Nanobody variants against a CopG domain protein

The target was a bacterial ribbon-helix-helix CopG domain-containing protein.

Target sequence: MMAMMEGRCYERHDFQVLVLQEFGKRRPRSPEETKRLQEEYLRLLEEIPRMWEEFVEKHKNIYERFGYLDVVVHDDLRVERKKLQRGRPKEEKSKSYRITVRLDDELYELLQKYCQTKNMSESEAVRQLISELKWKRF

Starting nanobody, numbered sequentially along the chain: QWQLVESGGGLVQAGGSLRLSCTASGFTVDEYAMGWYRQTAGNEREWVAFIYRFGITDYADSVKGRFTISRDNAKNTVYLQMNSLKPEDTAVYYCATLNVGRGRGYSWGQGTPVTVSS

Structure prediction before any mutation:
Amino acid sequence: MMAMMEGRCYERHDFQVLVLQEFGKRRPRSPEETKRLQEEYLRLLEEIPRMWEEFVEKHKNIYERFGYLDVVVHDDLRVERKKLQRGRPKEEKSKSYRITVRLDDELYELLQKYCQTKNMSESEAVRQLISELKWKRF
Amino acid sequence: QWQLVESGGGLVQAGGSLRLSCTASGFTVDEYAMGWYRQTAGNEREWVAFIYRFGITDYADSVKGRFTISRDNAKNTVYLQMNSLKPEDTAVYYCATLNVGRGRGYSWGQGTPVTVSS
Repeated sequence: MMAMMEGRCYERHDFQVLVLQEFGKRRPRSPEETKRLQEEYLRLLEEIPRMWEEFVEKHKNIYERFGYLDVVVHDDLRVERKKLQRGRPKEEKSKSYRITVRLDDELYELLQKYCQTKNMSESEAVRQLISELKWKRF
Repeated sequence: QWQLVESGGGLVQAGGSLRLSCTASGFTVDEYAMGWYRQTAGNEREWVAFIYRFGITDYADSVKGRFTISRDNAKNTVYLQMNSLKPEDTAVYYCATLNVGRGRGYSWGQGTPVTVSS
């Protein structure tokens, strides 16, 4: 009936919101059902950290590579990874230009710290930093 | 048409307090997880806090013990009480809820800026 909840989960809190929002579609019809649903909600909340850890472990190669999992939560609260389209060639035309620069030690160390903090490759970090120039005046 | 409107941002000295408000329209705040994110220039939005159904709350480690999220259902409003503010809390604060439906992400407000001076 209702569309399943789905979303990109970087950390437990993303996953938790998604699961609890799917559970929240249930509407009680009586005071007894309200109490029962509240008790189920609290139990689900206690279970979610384990659910997330198991899901990350099940998909750890993907999670380590991307830093997130795209999650689908079914109406019975089963959780699965949204299948990624098997590799069509990346659109290399969106990255058609190459630059080469030499960095001194100070600049290189700054770039490495940024990459580690953001969990990015050097190429991704440079592209992001260049894209931020759109907020600068020239 | 779901809308979220934040307010209450401003300039405050370190150690001070502010209360942010997020008023929702088009849905009721007690039916959905509601929360706050914050963002500094050049960075992705950082999760701060969520309030779930039945008044259950969750916080990022960086704000635990200093920030409190709460809800007033009569005003359809979610609050973020920020105490013991630090310069590193300086950011634009966004109210958020997870949009219901396939392929949808978070719904966001326009943001309210907070500056904490040292």

Every structure and binding effect described here was computed, and none was measured.

1. The first design changed Arg53 to Thr in the binder's CDR2. The arginine had hydrogen-bonded to the backbone of target Gly24 and touched Gly24 and Tyr41, close to the like-charged Arg27. Predicted affinity was about the same, so the starting nanobody remained the parent sequence. Threonine touched only Gly24, and the lost contacts may have offset any relief from charge repulsion.

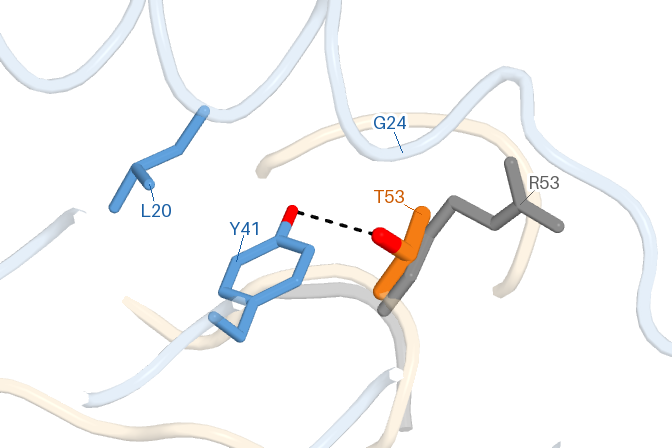
Arg53 to Thr is overlaid near target Leu20, Gly24 and Tyr41, with the old side chain gray, the new one orange and target residues blue. In every panel, a dashed line is a polar contact in that particular model; the text counts only contacts that most of the models share.

2. Next came Tyr32 to Phe in CDR1, where the tyrosine rested against target Gln21. This left predicted affinity essentially unchanged, and the mutation was dropped. Phenylalanine also met Gln21, suggesting that the ring sufficed in this setting.

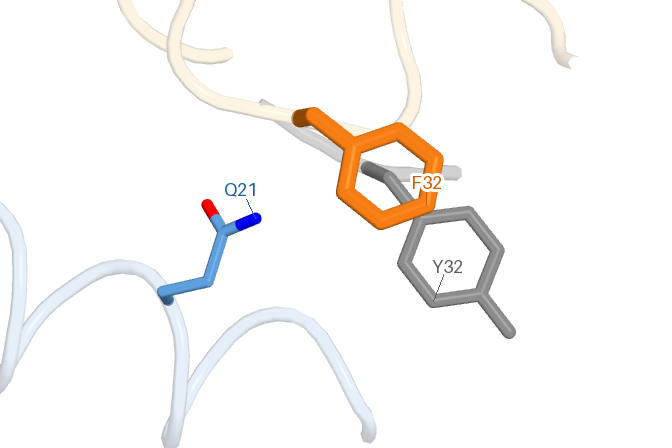
Tyr32 to Phe is shown beside target Gln21.

3. Arg53 to Gln again replaced the arginine that lay against target Gly24 and Tyr41, near Arg27. Predicted affinity was higher, and this design became the parent sequence. In a shifted pose, glutamine kept touching Gly24 and hydrogen-bonded to Tyr41 and to both backbone and side chain of Gln21. Like threonine it removed the positive charge, but its longer reach and amide group probably let it find polar partners as well.

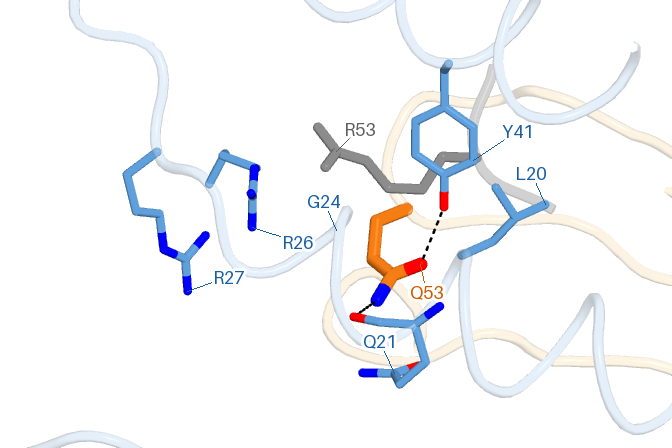
Arg53 to Gln is shown with target Gln21, Gly24, Arg27 and Tyr41.

4. In CDR3, Tyr106 to His altered a ring that leaned on target Val17. The design had lower predicted affinity and was set aside. Histidine found no lasting contact, and the binder's framework Tyr37 lost its hydrogen bond to target His13. The smaller, more polar ring probably covered the valine poorly.

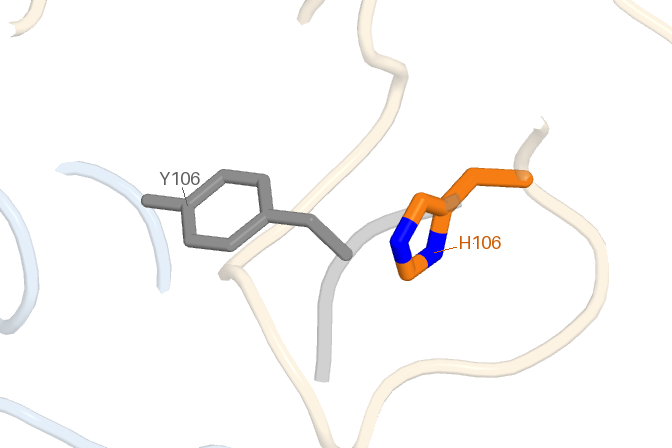
Tyr106 to His is shown with the old binder laid onto the new pose.

5. Tyr32 to Phe was then made alongside Gln53, with the tyrosine still lying against target Gln21. This time predicted affinity was lower, so tyrosine stayed. The pose moved, but phenylalanine still touched Gln21, and the contacts did not explain why the result differed from design 2.

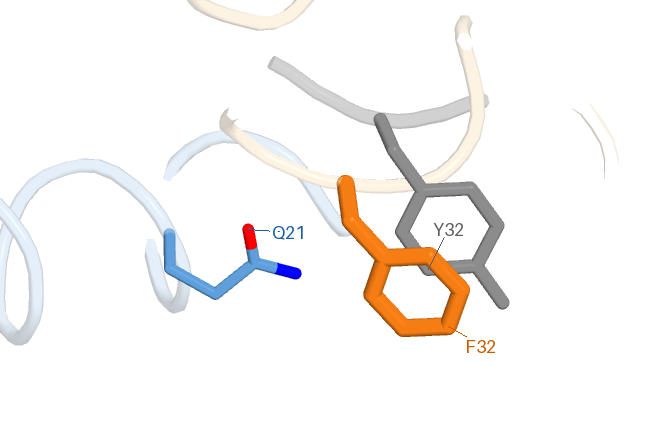
Tyr32 to Phe is shown next to target Gln21.

6. Phe54 to Leu changed a CDR2 residue that touched target Phe23, Pro28, Leu37 and Tyr41 while its backbone hydrogen-bonded to Gln38. Higher predicted affinity made this the parent sequence, now carrying Gln53 and Leu54. Leucine gave up Phe23, kept the rest, and settled against Gln38, as did binder Ile56. Binder Asp58 also reached target Leu45, although a few contacts elsewhere disappeared. A smaller hydrophobic side chain may have seated the loop better along this helix.

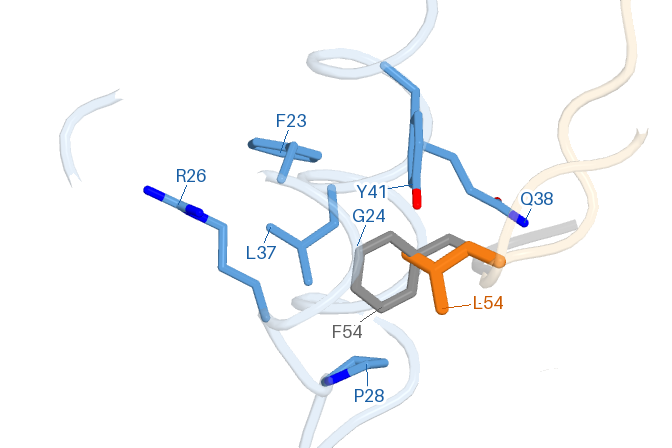
Phe54 to Leu is shown among target Phe23, Pro28, Leu37, Gln38 and Tyr41.

7. Nearby, Ile56 to Asp replaced a side chain nestled against target Gln38, Tyr41 and Leu42. Predicted affinity was far lower, and isoleucine was retained. The complex could not be modelled reliably, so the new contacts were unknown. Burying a carboxylate against this largely nonpolar patch would probably have been costly.

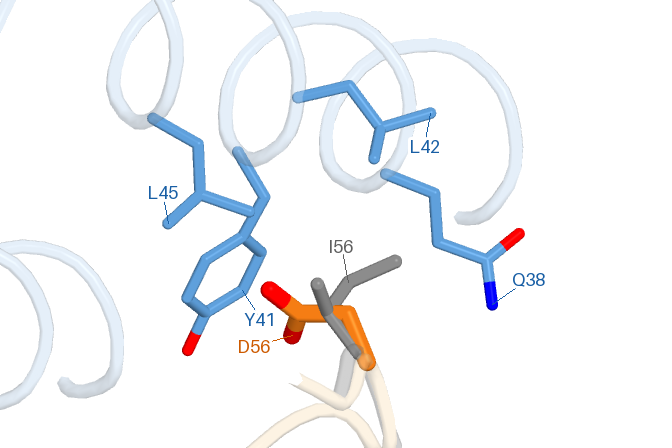
Ile56 to Asp is laid onto the earlier pose beside target Gln38, Tyr41, Leu42 and Leu45.

8. This design combined Glu31 to Ile in CDR1 with Asp58 to Gln in CDR2. Glu31 had no consistent partner, whereas Asp58 hydrogen-bonded to target Gln16 and touched Leu45. Together they gave lower predicted affinity, and neither was kept. Ile31 only grazed target Gln21, while Gln58 held on to Leu45 without the hydrogen bond. Losing that bond may have mattered, but neither mutation was tested alone.

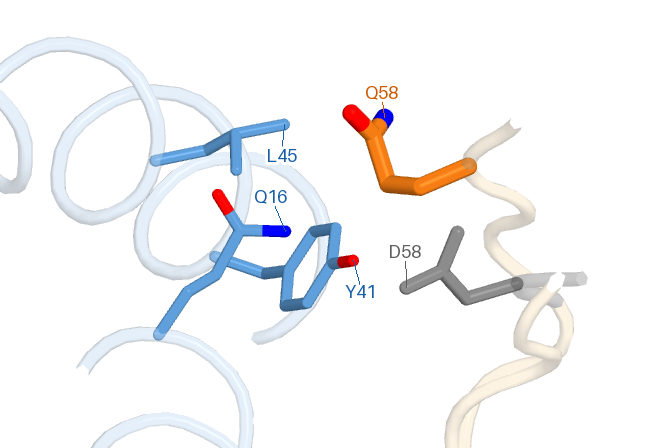
Asp58 to Gln is shown with target Gln16, Tyr41 and Leu45.

9. Tyr52 to Trp changed a CDR2 residue that hydrogen-bonded to target Gln16 and sat among Val17, Leu20 and Tyr41. The result was much lower predicted affinity, leaving the parent sequence in place. No trustworthy pose emerged. Tryptophan was plausibly too bulky for this space, and it lacked tyrosine's hydroxyl for bonding to Gln16.

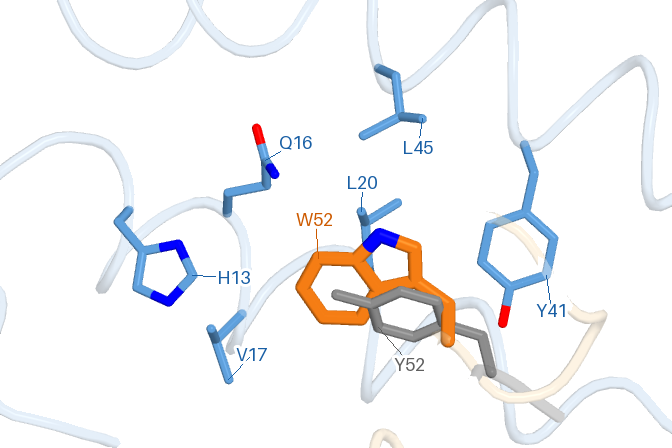
Tyr52 to Trp is shown among target Gln16, Val17, Leu20 and Tyr41.

10. Also in CDR2, Phe50 to Ser replaced a ring that covered target His13 and Val17. Predicted affinity came out lower, so phenylalanine remained. Serine merely brushed His13, and binder Asp58 slipped off target Leu45. A short polar side chain probably could not replace the ring's nonpolar surface.

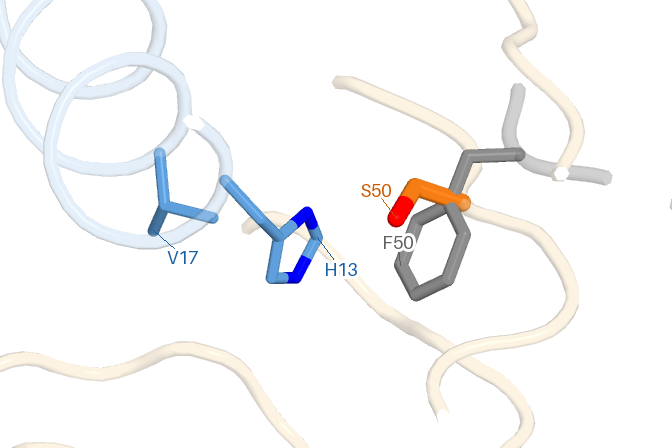
Phe50 to Ser is shown beside target His13 and Val17.

11. Asp30 to Asn altered a CDR1 residue in marginal contact with target Arg27. There was no appreciable change in predicted affinity, and the parent sequence stood. Asparagine had no stable partner. Although a few contacts appeared elsewhere, this peripheral charge seemed to matter little.

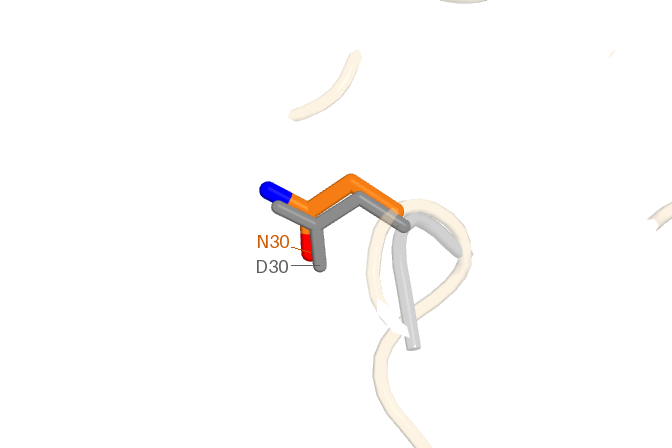
Asp30 to Asn is shown with the old binder laid onto the new pose.

12. Two CDR3 mutations came together, Asn99 to Ser and Tyr106 to Trp. Asn99 had made no persistent contact, and Tyr106 in this parent sequence hydrogen-bonded to target Asp14. Predicted affinity was higher, and both were carried forward. Ser99 met target Met5, while Trp106 lay across Asp14 and Val17 and hydrogen-bonded to the backbone of Arg8. Binder Tyr37 switched its hydrogen bond from target His13 to Asp14. The indole's broad face and NH donor may have bridged helix and strand, although the two mutations' contributions were not separated.

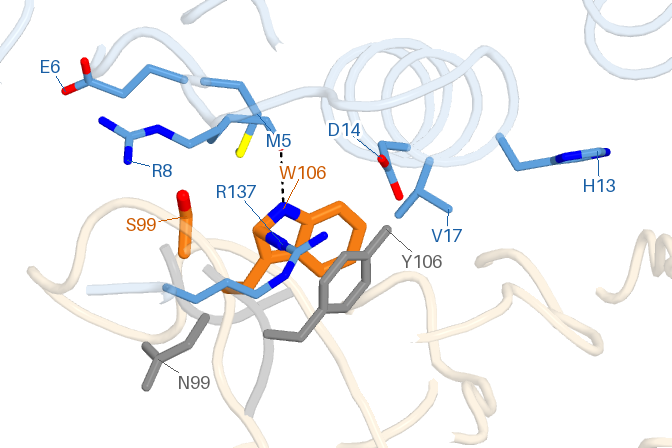
Asn99 to Ser and Tyr106 to Trp are shown with target Met5, Arg8, Asp14 and Val17.

13. Back in CDR1, Ala33 to Pro changed a residue that touched target Gln21 and bonded to it through the binder's backbone. With lower predicted affinity, the design was discarded. Proline contacted Val17 and Gln21, but the hydrogen bond vanished, as did the one from binder Trp106 to target Arg8. Proline's lack of a backbone NH was a likely cause.

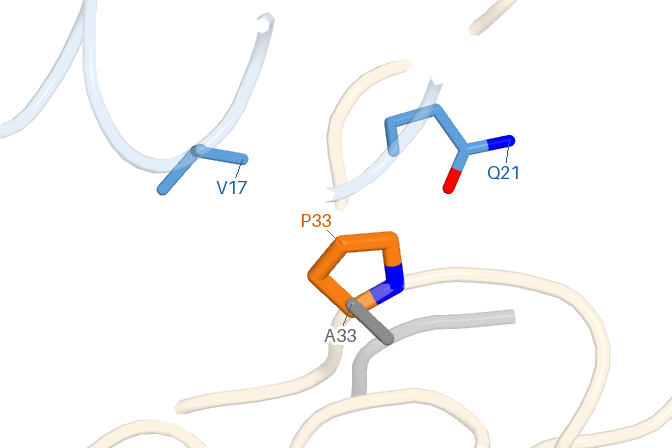
Ala33 to Pro is shown beside target Val17 and Gln21.

14. Trp106 to Gln replaced the indole that spanned target Asp14, Val17 and the Arg8 backbone. Predicted affinity was far lower, so tryptophan stayed. Glutamine held no steady contact, and in the shifted pose binder Tyr37 lost target Asp14 and binder Asp58 lost target Leu45. A flexible hydrogen-bond donor apparently could not stand in for a large ring.

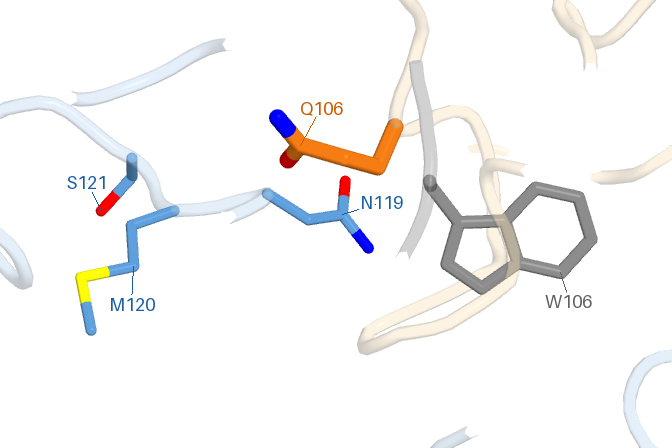
Arranged on the new pose, Trp106 to Gln is overlaid near target Asn119, Met120 and Ser121.

15. Elsewhere in CDR3, Arg104 to Phe changed a residue that lay against target Glu6 and formed a salt bridge with it. This design's predicted affinity was lower, and arginine was retained. Phenylalanine touched target Glu6, Gly7, Arg8, Asp70 and Lys82, but the pose shifted and binder Tyr37 and Leu98 lost hydrogen bonds. The wider contact probably failed to repay the loss of those bonds and the charge pair.

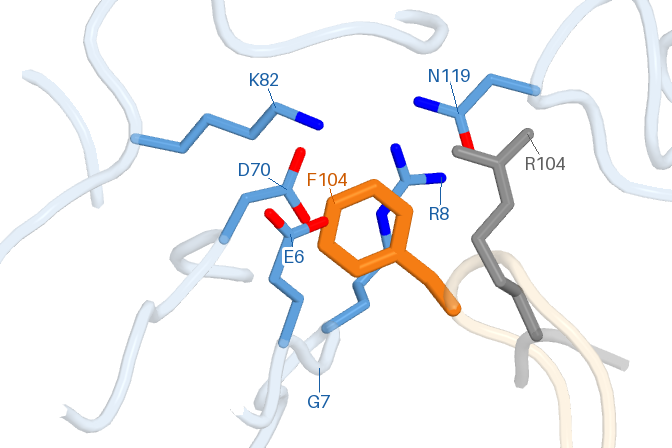
Arg104 to Phe is overlaid near target Glu6, Gly7, Arg8, Asp70 and Lys82.

16. Trp106 to Ser revisited the residue resting on target Asp14 and Val17 and bonded to the Arg8 backbone. It gave much lower predicted affinity and was not adopted. Serine made no lasting contact, and binder Tyr37 and Asp58 again lost Asp14 and Leu45 on the target. Together with histidine and glutamine, it suggested that this position needed a large aromatic surface.

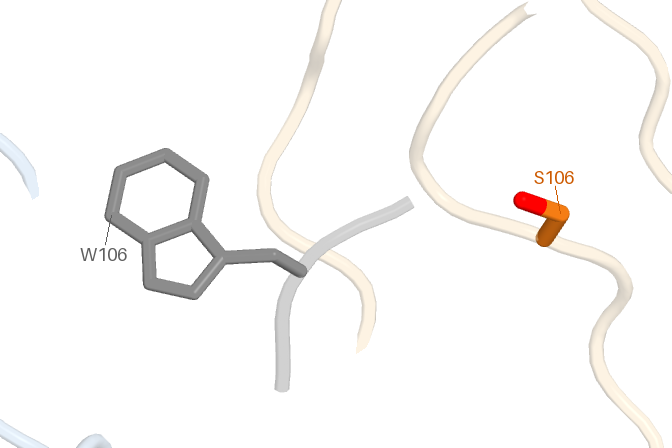
Trp106 to Ser is shown with the old binder laid onto the new pose.

The best of the series was design 12, carrying Arg53 to Gln, Phe54 to Leu, Asn99 to Ser and Tyr106 to Trp. Its predicted affinity was far higher than the starting nanobody's, and its interface was modelled with confidence.

Final sequence: QWQLVESGGGLVQAGGSLRLSCTASGFTVDEYAMGWYRQTAGNEREWVAFIYQLGITDYADSVKGRFTISRDNAKNTVYLQMNSLKPEDTAVYYCATLSVGRGRGWSWGQGTPVTVSS

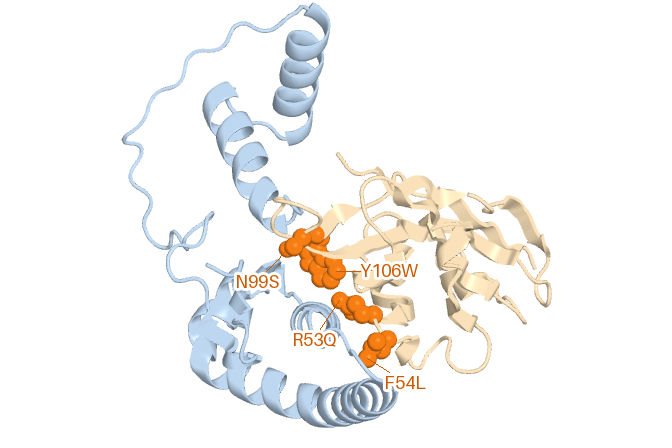
The whole final complex is shown with the target pale blue, the binder pale orange and side chains differing from the start as orange spheres.

So what did this target want from a binder? In CDR2, the predictions favored Phe50 over target Val17, Tyr52 against Leu20 and Tyr41, and aliphatic Leu54 and Ile56 along the target helix bearing Gln38 and Tyr41. Polar partners accompanied that packing: neutral Gln53 bonded to target Gln21 and Tyr41, while Tyr52 and Asp58 bonded to target Gln16. Elsewhere they favored a free backbone NH at binder position 33, a positive charge at 104 facing target Glu6, and tryptophan at 106, tested only alongside Ser99.

The predictions argued against aspartate at 56, extra bulk at 52, proline at 33, smaller polar residues at 50 or 106, and trading the salt bridge at 104 for broader aromatic contact.